The target was an acyl dehydratase from Actinomycetota, possibly a single domain of the full protein. Its binding site combined an exposed β-strand, the helices beside it, and a patch of small residues where another helix ended. The binder was a 117-residue nanobody.

Target sequence: MDARTYRVTRADLVAYAAASGDHNPIHQDEAVALSVGLPGVIAHGMYTLALVARYVDESVGHSGQIAELTAKFTKPVVVPAEGVEVVVEGELTESEGQRVVALTVTCNGEKVLGNPRAVLRA

Starting nanobody: QLQLVESGGGLVQAGGSMRLSCAASGFSDDTEFGWHRQAPGKQRELVAKILLDDTFEDDSVKGRFTISRDNTKNTVYLQMNSLKVEDTAVYYCAATEGYGLNARIYWGQGTQVTVSS

The two are predicted to dock like this:
Amino acid sequence: MDARTYRVTRADLVAYAAASGDHNPIHQDEAVALSVGLPGVIAHGMYTLALVARYVDESVGHSGQIAELTAKFTKPVVVPAEGVEVVVEGELTESEGQRVVALTVTCNGEKVLGNPRAVLRA
Amino acid sequence: QLQLVESGGGLVQAGGSMRLSCAASGFSDDTEFGWHRQAPGKQRELVAKILLDDTFEDDSVKGRFTISRDNTKNTVYLQMNSLKVEDTAVYYCAATEGYGLNARIYWGQGTQVTVSS
């Protein structure tokens, strides 16, 4: 499936904090993020997974196709004041009668999720 | 095997009420459950979530929608009151499990809610 680029801004993370109830200050406050050893403000891990789900829905042309989504958080998505781009690309295959999307999710050319995959409905 | 099955959707007039159910057998007590919705042409959005006794409802539905869980029936509910046409969407039940840095999200098939004026 075609790769898609998603712009991620600090304003997006503020909105996501309100929408999700996850107000951890490492996602909004750079001084706090630096104080705990992070390189800056980082996206919520679940925000990044929401981008993956959006990519899959957009690429298959309709929602409701994901039955299961799994990943490992391997690198933070660092979001500077000017924002950052996250690139998502998936390969759709069939495995044991199930359609599976194996994903690659990168930020600044580096993978941020380990073995991200979506199992689609039969 | 873990499954989520939504029910209770349908057609309702604006100002009405509806309760959605999500049968969620096989999940642990510390699984986070949520209701999400997706209107035509829009992104899927979180509506409400529950973990143990802690609940969250999105500001757009706060005071109108209430999430709850009945552990004796292994069922998660979304009580929707004062429904508006803007609440028209497919509603999805979700279950999130995590252990360490690993995340796993399960999704139900969805149930259509249509609010008519």

Every complex described here was a model, and every binding outcome was predicted from such models rather than measured. Residues were numbered sequentially along each chain, not by an antibody scheme.

In the starting model, the binder's CDR3 ran alongside the target strand. Binder Leu101, Ala103, Ile105 and framework Trp107 made backbone hydrogen bonds with target Phe73, Ala71, Leu69 and Ala67, respectively, while CDR2 met the helix end around target Ser20. Each trial made two replacements in the working design, meaning the best binder up to that point.

Trial 1 changed Lys49 to Glu and Arg104 to Ile. The CDR2 lysine had hydrogen-bonded to the backbone of target Ser20, and the CDR3 arginine had lain against target Thr70 and formed a salt bridge with Glu68. With this pair, the binder ended up with far worse predicted binding. No reliable pose emerged. Glutamate cannot donate the lysine's hydrogen bond and isoleucine cannot pair with an acid, so either loss may have mattered.

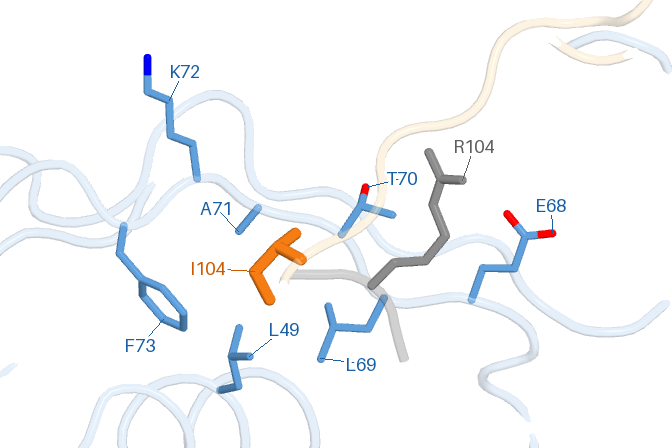
Arg104 to Ile near target Glu68 and Thr70, with the old side chain in gray, the new one in orange and target residues in blue. In every panel, a dashed line is a polar contact in that particular model; the discussion ignores those that don't recur across predictions.

Trial 2 changed Asp58 to Asn in CDR2 and Asn102 to Val in CDR3. The aspartate had only grazed target Ala19, and the asparagine target Ala71 and Lys72. The variant was predicted to bind more tightly than the working design, and both replacements were carried forward. Val102 rested against target Lys72, Asn58 remained peripheral, and binder Arg104 lost its salt bridge to target Glu68. Added packing or the removal of a negative charge could have helped, but the two were not separated.

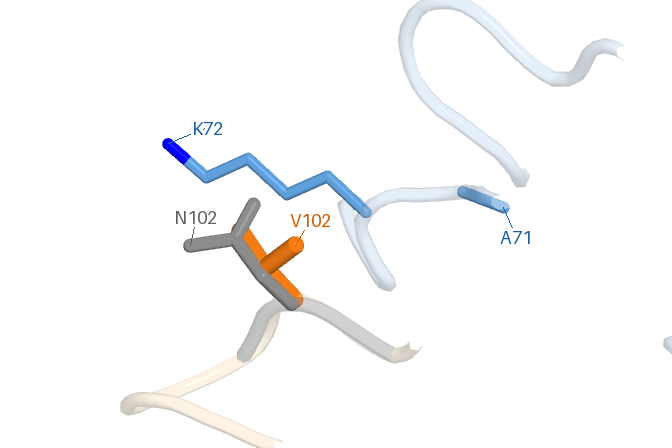
Asn102 to Val beside target Ala71 and Lys72.

Trial 3 changed Ile105 to Tyr and Tyr106 to Trp. The isoleucine had nestled among target Met46, Leu49 and Leu69, and the tyrosine had leaned on target Glu68. The prediction was a large reduction in binding. The variant could not be placed with confidence. Tyrosine may have been too long and polar for the hydrophobic patch, although the bulkier tryptophan could also have contributed.

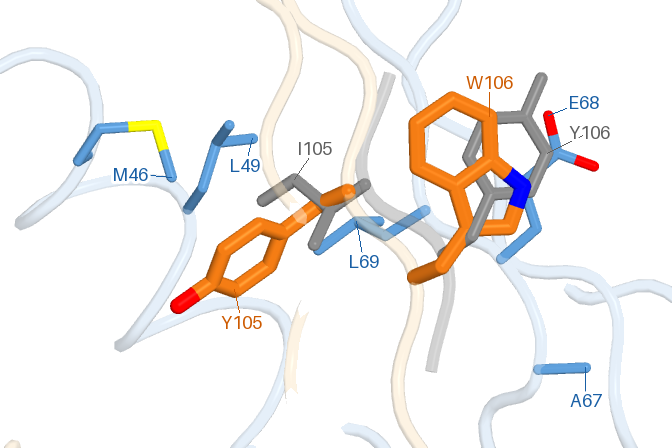
Ile105 to Tyr and Tyr106 to Trp, with target Met46, Leu49, Glu68 and Leu69.

Trial 4 changed Phe56 to Arg and Leu101 to Arg. The CDR2 phenylalanine had covered target Ala19, Ser20 and Gly21, and the leucine had paired with the backbone of target Phe73. Built from the working design, this variant was computed to be much the weaker binder. Arg56 contacted only target Gly21, with a hydrogen bond to its backbone, while Arg101 added packing and hydrogen bonding at Phe73. Binder Arg44 also gained a salt bridge to target Asp57. These additions apparently did not make up for losing a flat ring over the helix end.

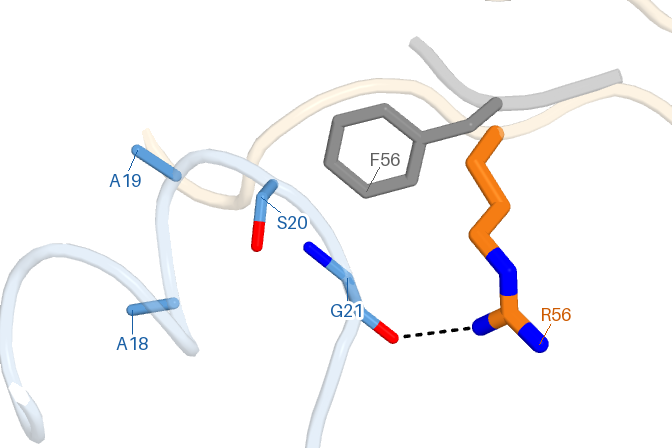
Phe56 to Arg beside target Ala18 through Gly21.

Trial 5 changed Phe56 to Ser and Arg104 to Leu, replacing the ring over target Ala19 to Gly21 and the side chain on target Thr70. In the prediction, the variant performed far worse than the working design. Its position on the target was uncertain. Serine was probably too small to cover the helix end, and the leucine's share was unknown.

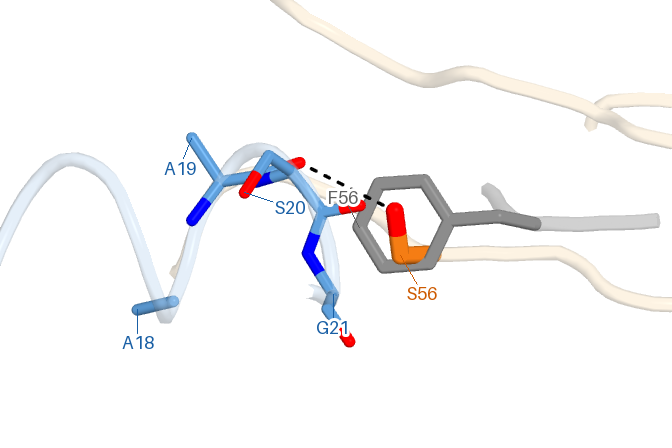
Phe56 to Ser beside target Ala18 through Gly21.

Trial 6 changed Ala103 to Ile and Ile105 to Pro. Both old residues had paired with the target strand, with the alanine also touching target Phe73 and the isoleucine the hydrophobic patch. The binder came out far worse in modelled binding, with no dependable pose. Proline lacks a backbone amide hydrogen and likely disrupted the pairing, while a branched side chain at 103 may have crowded Phe73.

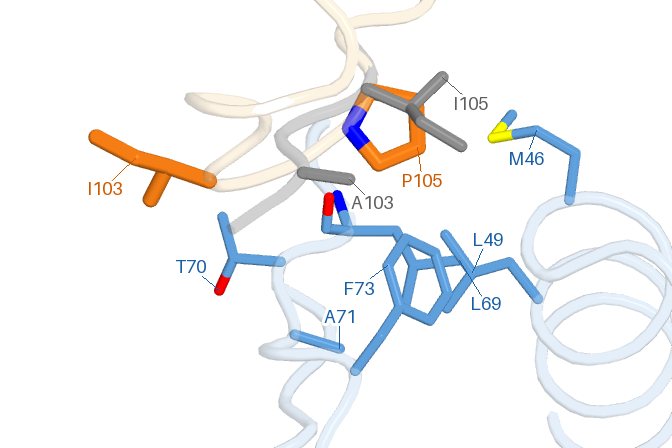
Ile105 to Pro and Ala103 to Ile, laid onto the earlier design's pose, with target Met46, Leu49, Leu69 and Phe73.

Trial 7 changed Arg104 to Lys and Ile105 to Gly. The arginine had touched target Thr70, and the isoleucine target Met46, Leu49 and Leu69. The complex was predicted to be far less tight than the working design's, and its arrangement was unresolved. Lysine preserved the charge, so suspicion fell mainly on glycine, which would leave the patch uncovered and loosen the strand.

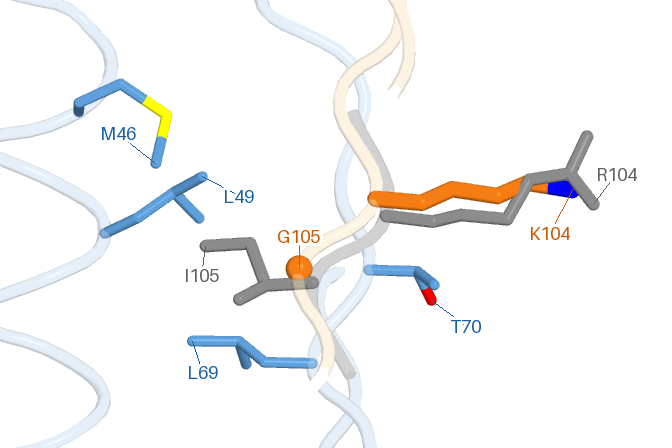
Ile105 to Gly and Arg104 to Lys, with target Met46, Leu49, Leu69 and Thr70.

Trial 8 changed Leu101 to Pro and Tyr106 to Pro, at residues that had met the backbone of target Phe73 and leaned on target Glu68, respectively. The predicted effect was sharply reduced binding. Modelling gave no trustworthy placement, plausibly because prolines kept CDR3 from forming a regular extended strand.

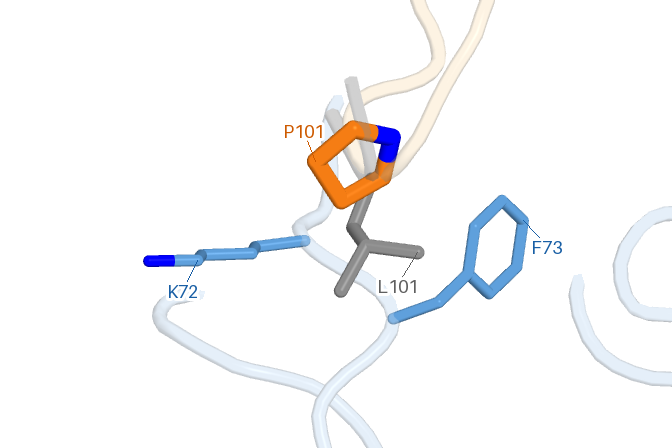
Leu101 to Pro beside target Lys72 and Phe73.

Trial 9 changed Phe56 to Arg and Arg104 to Lys, at the contacts with the target's helix end and Thr70. Compared with the working design, this was expected to be the weaker binder by a wide margin. Lys104 formed a salt bridge with target Glu68, but Arg56 reached only target Gly21, and binder Gln43 lost a hydrogen bond to target Arg54. Reduced coverage of the helix end was again a likely cost.

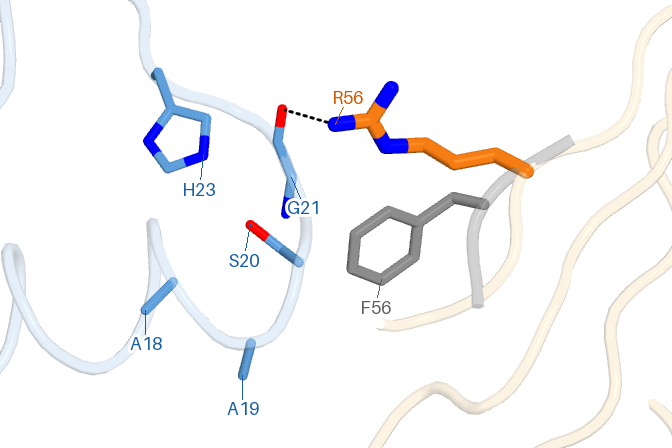
Phe56 to Arg with target Ala18 through Gly21 and His23.

Trial 10 changed Phe56 to Thr and Ile105 to Met, the residues covering the target's helix end and hydrophobic patch. The variant's computed performance was far below the working design's. Thr56 merely brushed target Ser20 and Gly21. Met105 kept the backbone bond and its contacts with target Met46 and Leu49, but no longer packed against Leu69. Poorer packing at both sites could have accounted for the drop.

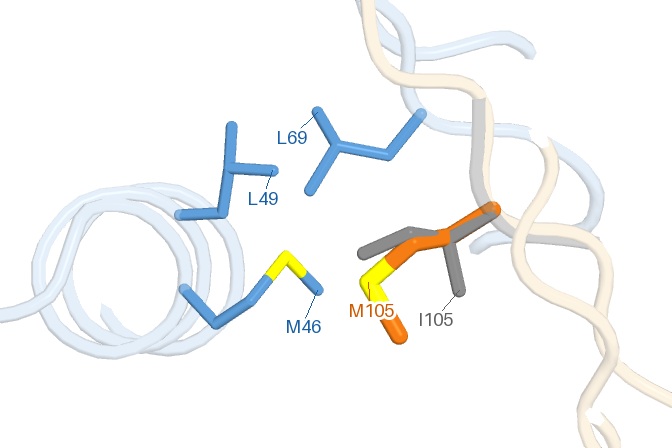
Ile105 to Met among target Met46, Leu49 and Leu69.

Trial 11 changed Arg104 to His and Ile105 to Arg, where the old side chains had met target Thr70 and the hydrophobic patch. For this pair, predicted binding ended up far worse. No credible pose was found. Burying a charge among target Met46, Leu49 and Leu69 would be costly, though the histidine could not be cleared.

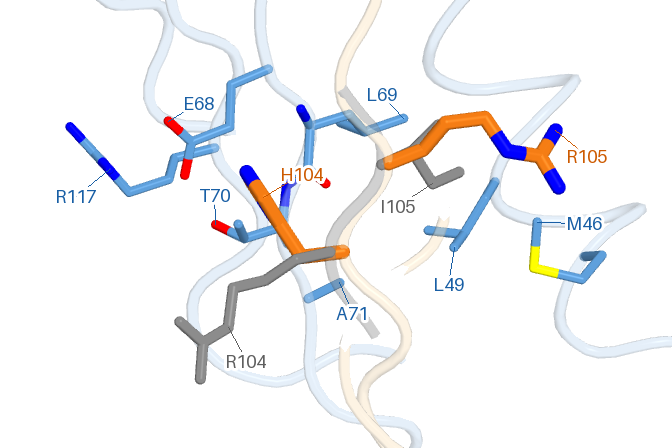
Ile105 to Arg and Arg104 to His, laid onto the earlier design's pose, with target Met46, Leu49, Glu68, Leu69 and Thr70.

Trial 12 changed Val102 to Tyr and Ile105 to Met. The valine had rested on target Lys72, and the isoleucine on the hydrophobic patch. The modelled complex held less tightly than the working design's. Both new residues kept the old partners, and binder Arg104 regained its salt bridge to target Glu68, so the contacts did not explain the decline.

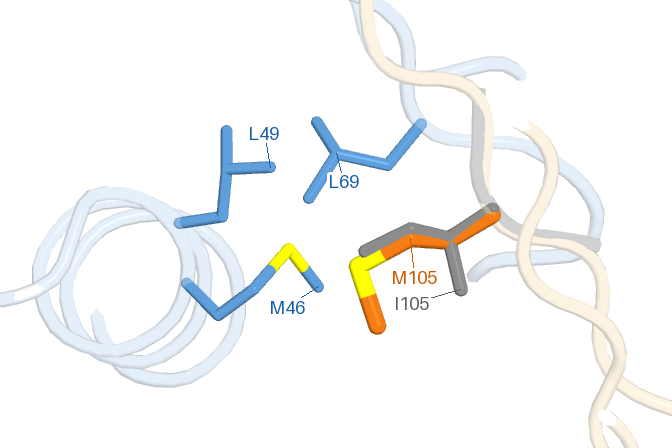
Ile105 to Met with target Met46, Leu49 and Leu69.

Trial 13 changed Val102 back to Asn and Tyr106 to Val. The old residues had lain against target Lys72 and Glu68, respectively. The prediction was enhanced binding, and the variant became the working design. Both new side chains made only glancing contact, while binder Arg104 recovered its packing and salt bridge with target Glu68, and binder Gln43 lost its hydrogen bond to target Arg54. Valine's preference for strands may have helped. The salt bridge alone was a poor explanation, since it had also returned in trial 12.

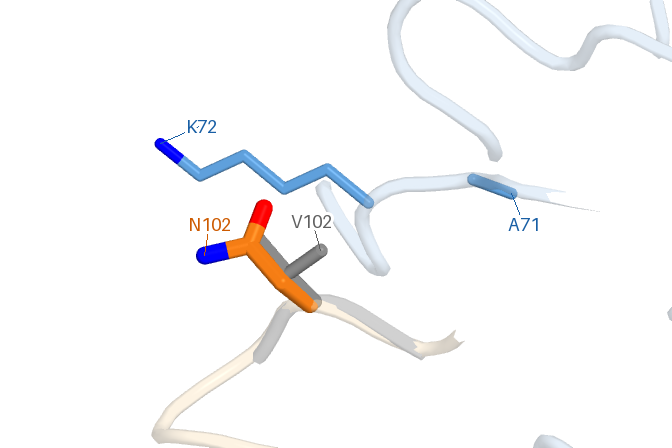
Val102 to Asn beside target Ala71 and Lys72.

Trial 14 changed Phe56 to His and Leu101 to Gly. The phenylalanine had covered the target's helix end, and the leucine had touched target Lys72 while pairing with Phe73. Set against the working design, this was the weaker predicted binder. His56 preserved the ring's packing and hydrogen-bonded to the backbone of target Ala18, Ala19 and Gly21. Gly101 kept its backbone bond but lost Lys72, suggesting that the cost lay in a barer, more flexible CDR3.

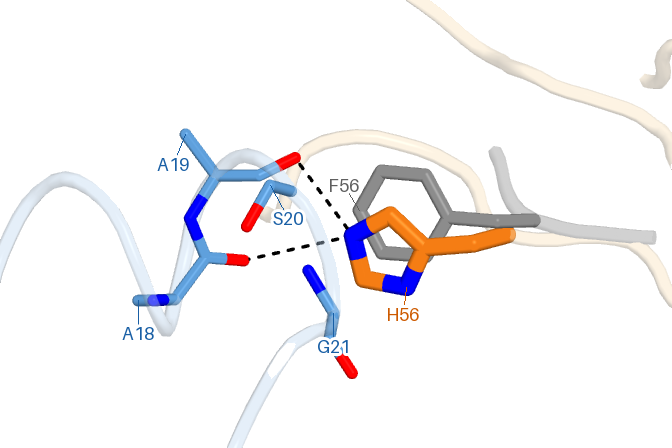
Phe56 to His beside target Ala18 through Gly21.

Trial 15 changed Phe56 to Thr and Asn102 to Glu. The ring had spanned target Ala19 to Gly21, while the asparagine had skimmed target Ala71 and Lys72. The variant was predicted to perform far worse than the working design. Glu102 settled against Lys72 and binder Gln43 regained its bond to target Arg54, but Thr56 packed only against target Ser20. The missing ring probably outweighed those gains.

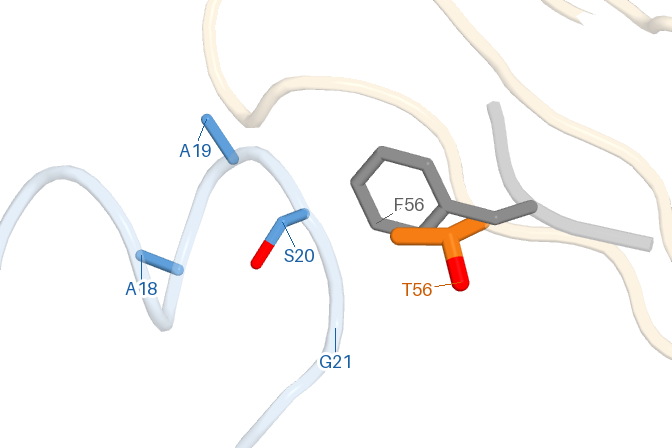
Phe56 to Thr beside target Ala18 through Gly21.

Trial 16 changed Lys49 to Gln and Leu101 to His. The lysine had bonded to the backbone of target Ser20, and the leucine had met target Lys72 and Phe73. Here the binder ended up with worse computed binding. Gln49 lost the hydrogen bond, while His101 stayed paired but shifted its packing from Lys72 to Phe73. Either the shorter, neutral residue at 49 or that shift could have been responsible.

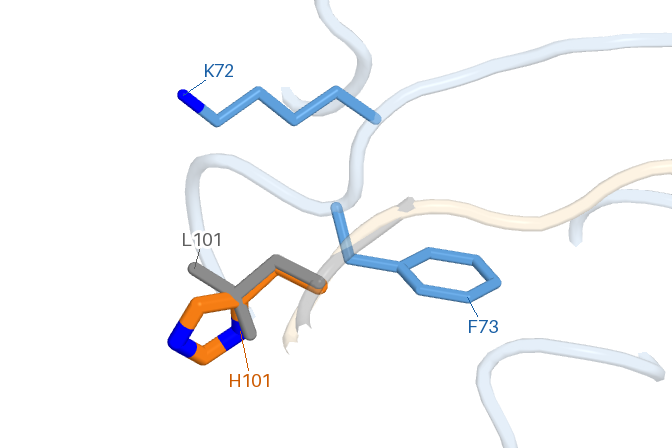
Leu101 to His beside target Lys72 and Phe73.

Trial 17 changed Phe56 to Met and Leu101 to Phe, whose predecessors had rested on the target's helix end and Lys72. The complex was expected to be less tight than the working design's. Met56 held only target Ser20, which binder Leu46 no longer packed against, and Phe101 favored target Phe73 over Lys72. Hydrophobicity alone seemed insufficient at 56, although the change at 101 clouded that reading.

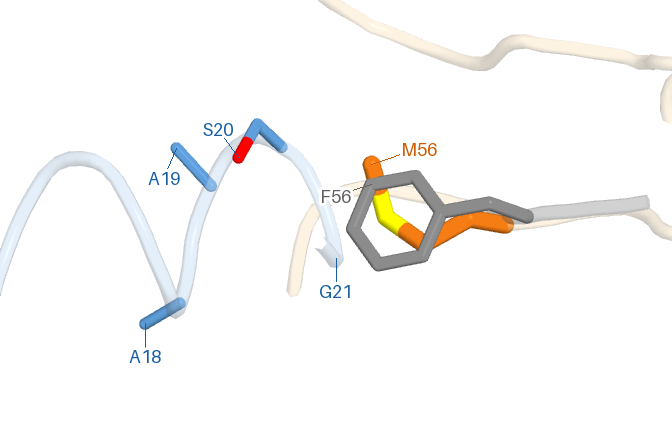
Phe56 to Met beside target Ala18 through Gly21.

Trial 18 changed Gly98 to Ile and Val106 to Arg, both in CDR3. The glycine had made no consistent target contact, and the valine had only grazed target Ala67 and Glu68. The pair was predicted to enhance binding and was carried forward. Arg106 lay against Glu68 and formed a salt bridge with it, while Ile98 lightly touched target Met46. Binder Trp107 gained packing against target Ala53, Glu68 and Leu69, although binder Gln38 and Tyr92 lost their contacts with target Ser63 and Gly64. The charge pair and a better seated tryptophan were plausible causes, but neither replacement was tested alone.

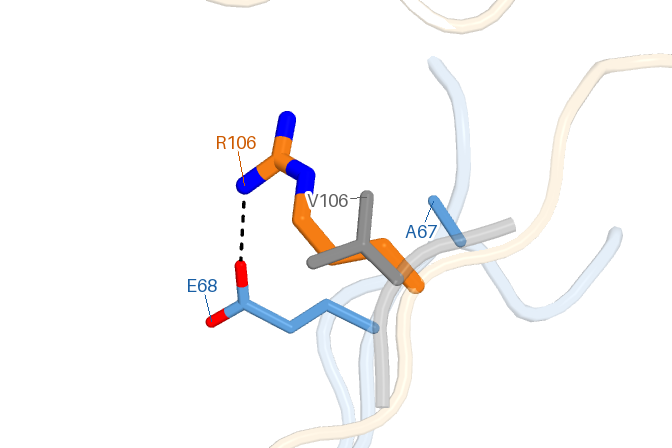
Val106 to Arg beside target Ala67 and Glu68.

Trial 19 changed Phe56 to His and Asn102 to Leu. The phenylalanine had covered target Ala19 to Gly21, and the asparagine had scarcely reached target Ala71 and Lys72. The variant's predicted performance was on par with the working design, which was retained. His56 lay on target Ser20 and Gly21 and hydrogen-bonded to the backbone of Ala19 and Gly21. Leu102 met target Lys72, and binder Asn58 and Asp59 gained contacts with target Ala19 and Ala18. Histidine's flat ring may have largely stood in for phenylalanine, or the leucine may have offset a loss.

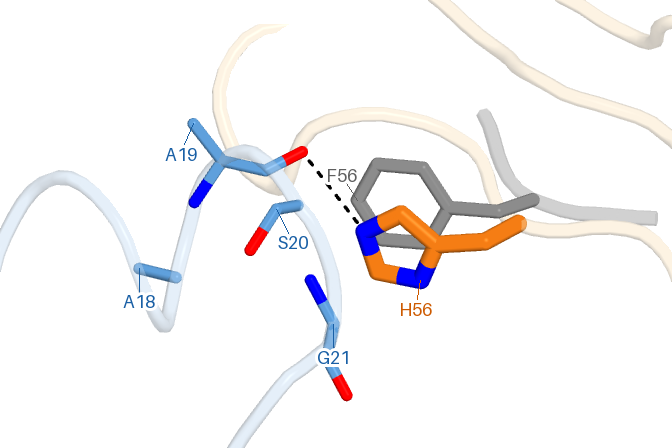
Phe56 to His with target Ala18 through Gly21.

The best design overall came from trial 18 and was predicted to bind far better than the start. It differed by Asp58 to Asn, Gly98 to Ile and Tyr106 to Arg, and its interface was modelled with confidence.

Final sequence: QLQLVESGGGLVQAGGSMRLSCAASGFSDDTEFGWHRQAPGKQRELVAKILLDDTFENDSVKGRFTISRDNTKNTVYLQMNSLKVEDTAVYYCAATEIYGLNARIRWGQGTQVTVSS

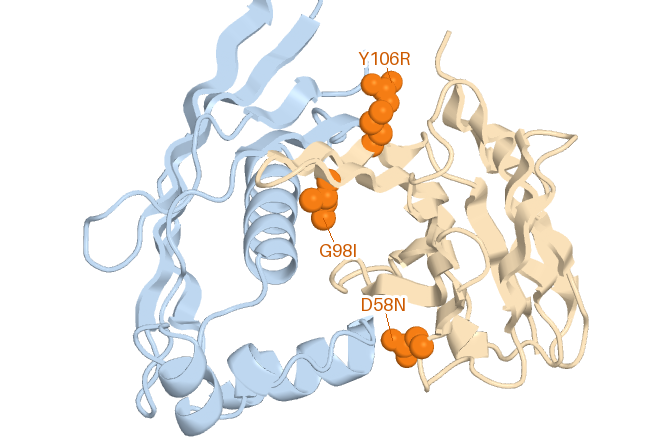
The whole final complex, with the target in pale blue, the binder in pale orange and side chains that differ from the start as orange spheres.

Because replacements came in pairs, preferences at single positions remained inferences. The predictions favored an extended CDR3 paired with the target strand from Ala67 to Phe73, through binder positions 101, 103, 105 and 107. They favored leucine at 101, a small alanine at 103, a broad tryptophan at 107 and especially a branched, hydrophobic isoleucine at 105, facing target Met46 and Leu49. Methionine at 105 preserved the pose but appeared only in variants predicted to be weaker. On the strand's other face, the best design set arginines at 104 and 106 against target Glu68, while position 102 tolerated several side chains.

At the helix end around target Ser20, the predictions favored a lysine donor at binder position 49 and a flat ring at 56, with histidine the closest alternative to phenylalanine. They disfavored small or flexible side chains at 56, prolines in the pairing strand, and glycine, tyrosine or arginine at 105. Extra hydrogen bonds and salt bridges did not rescue predicted binding when the ring at 56 was gone.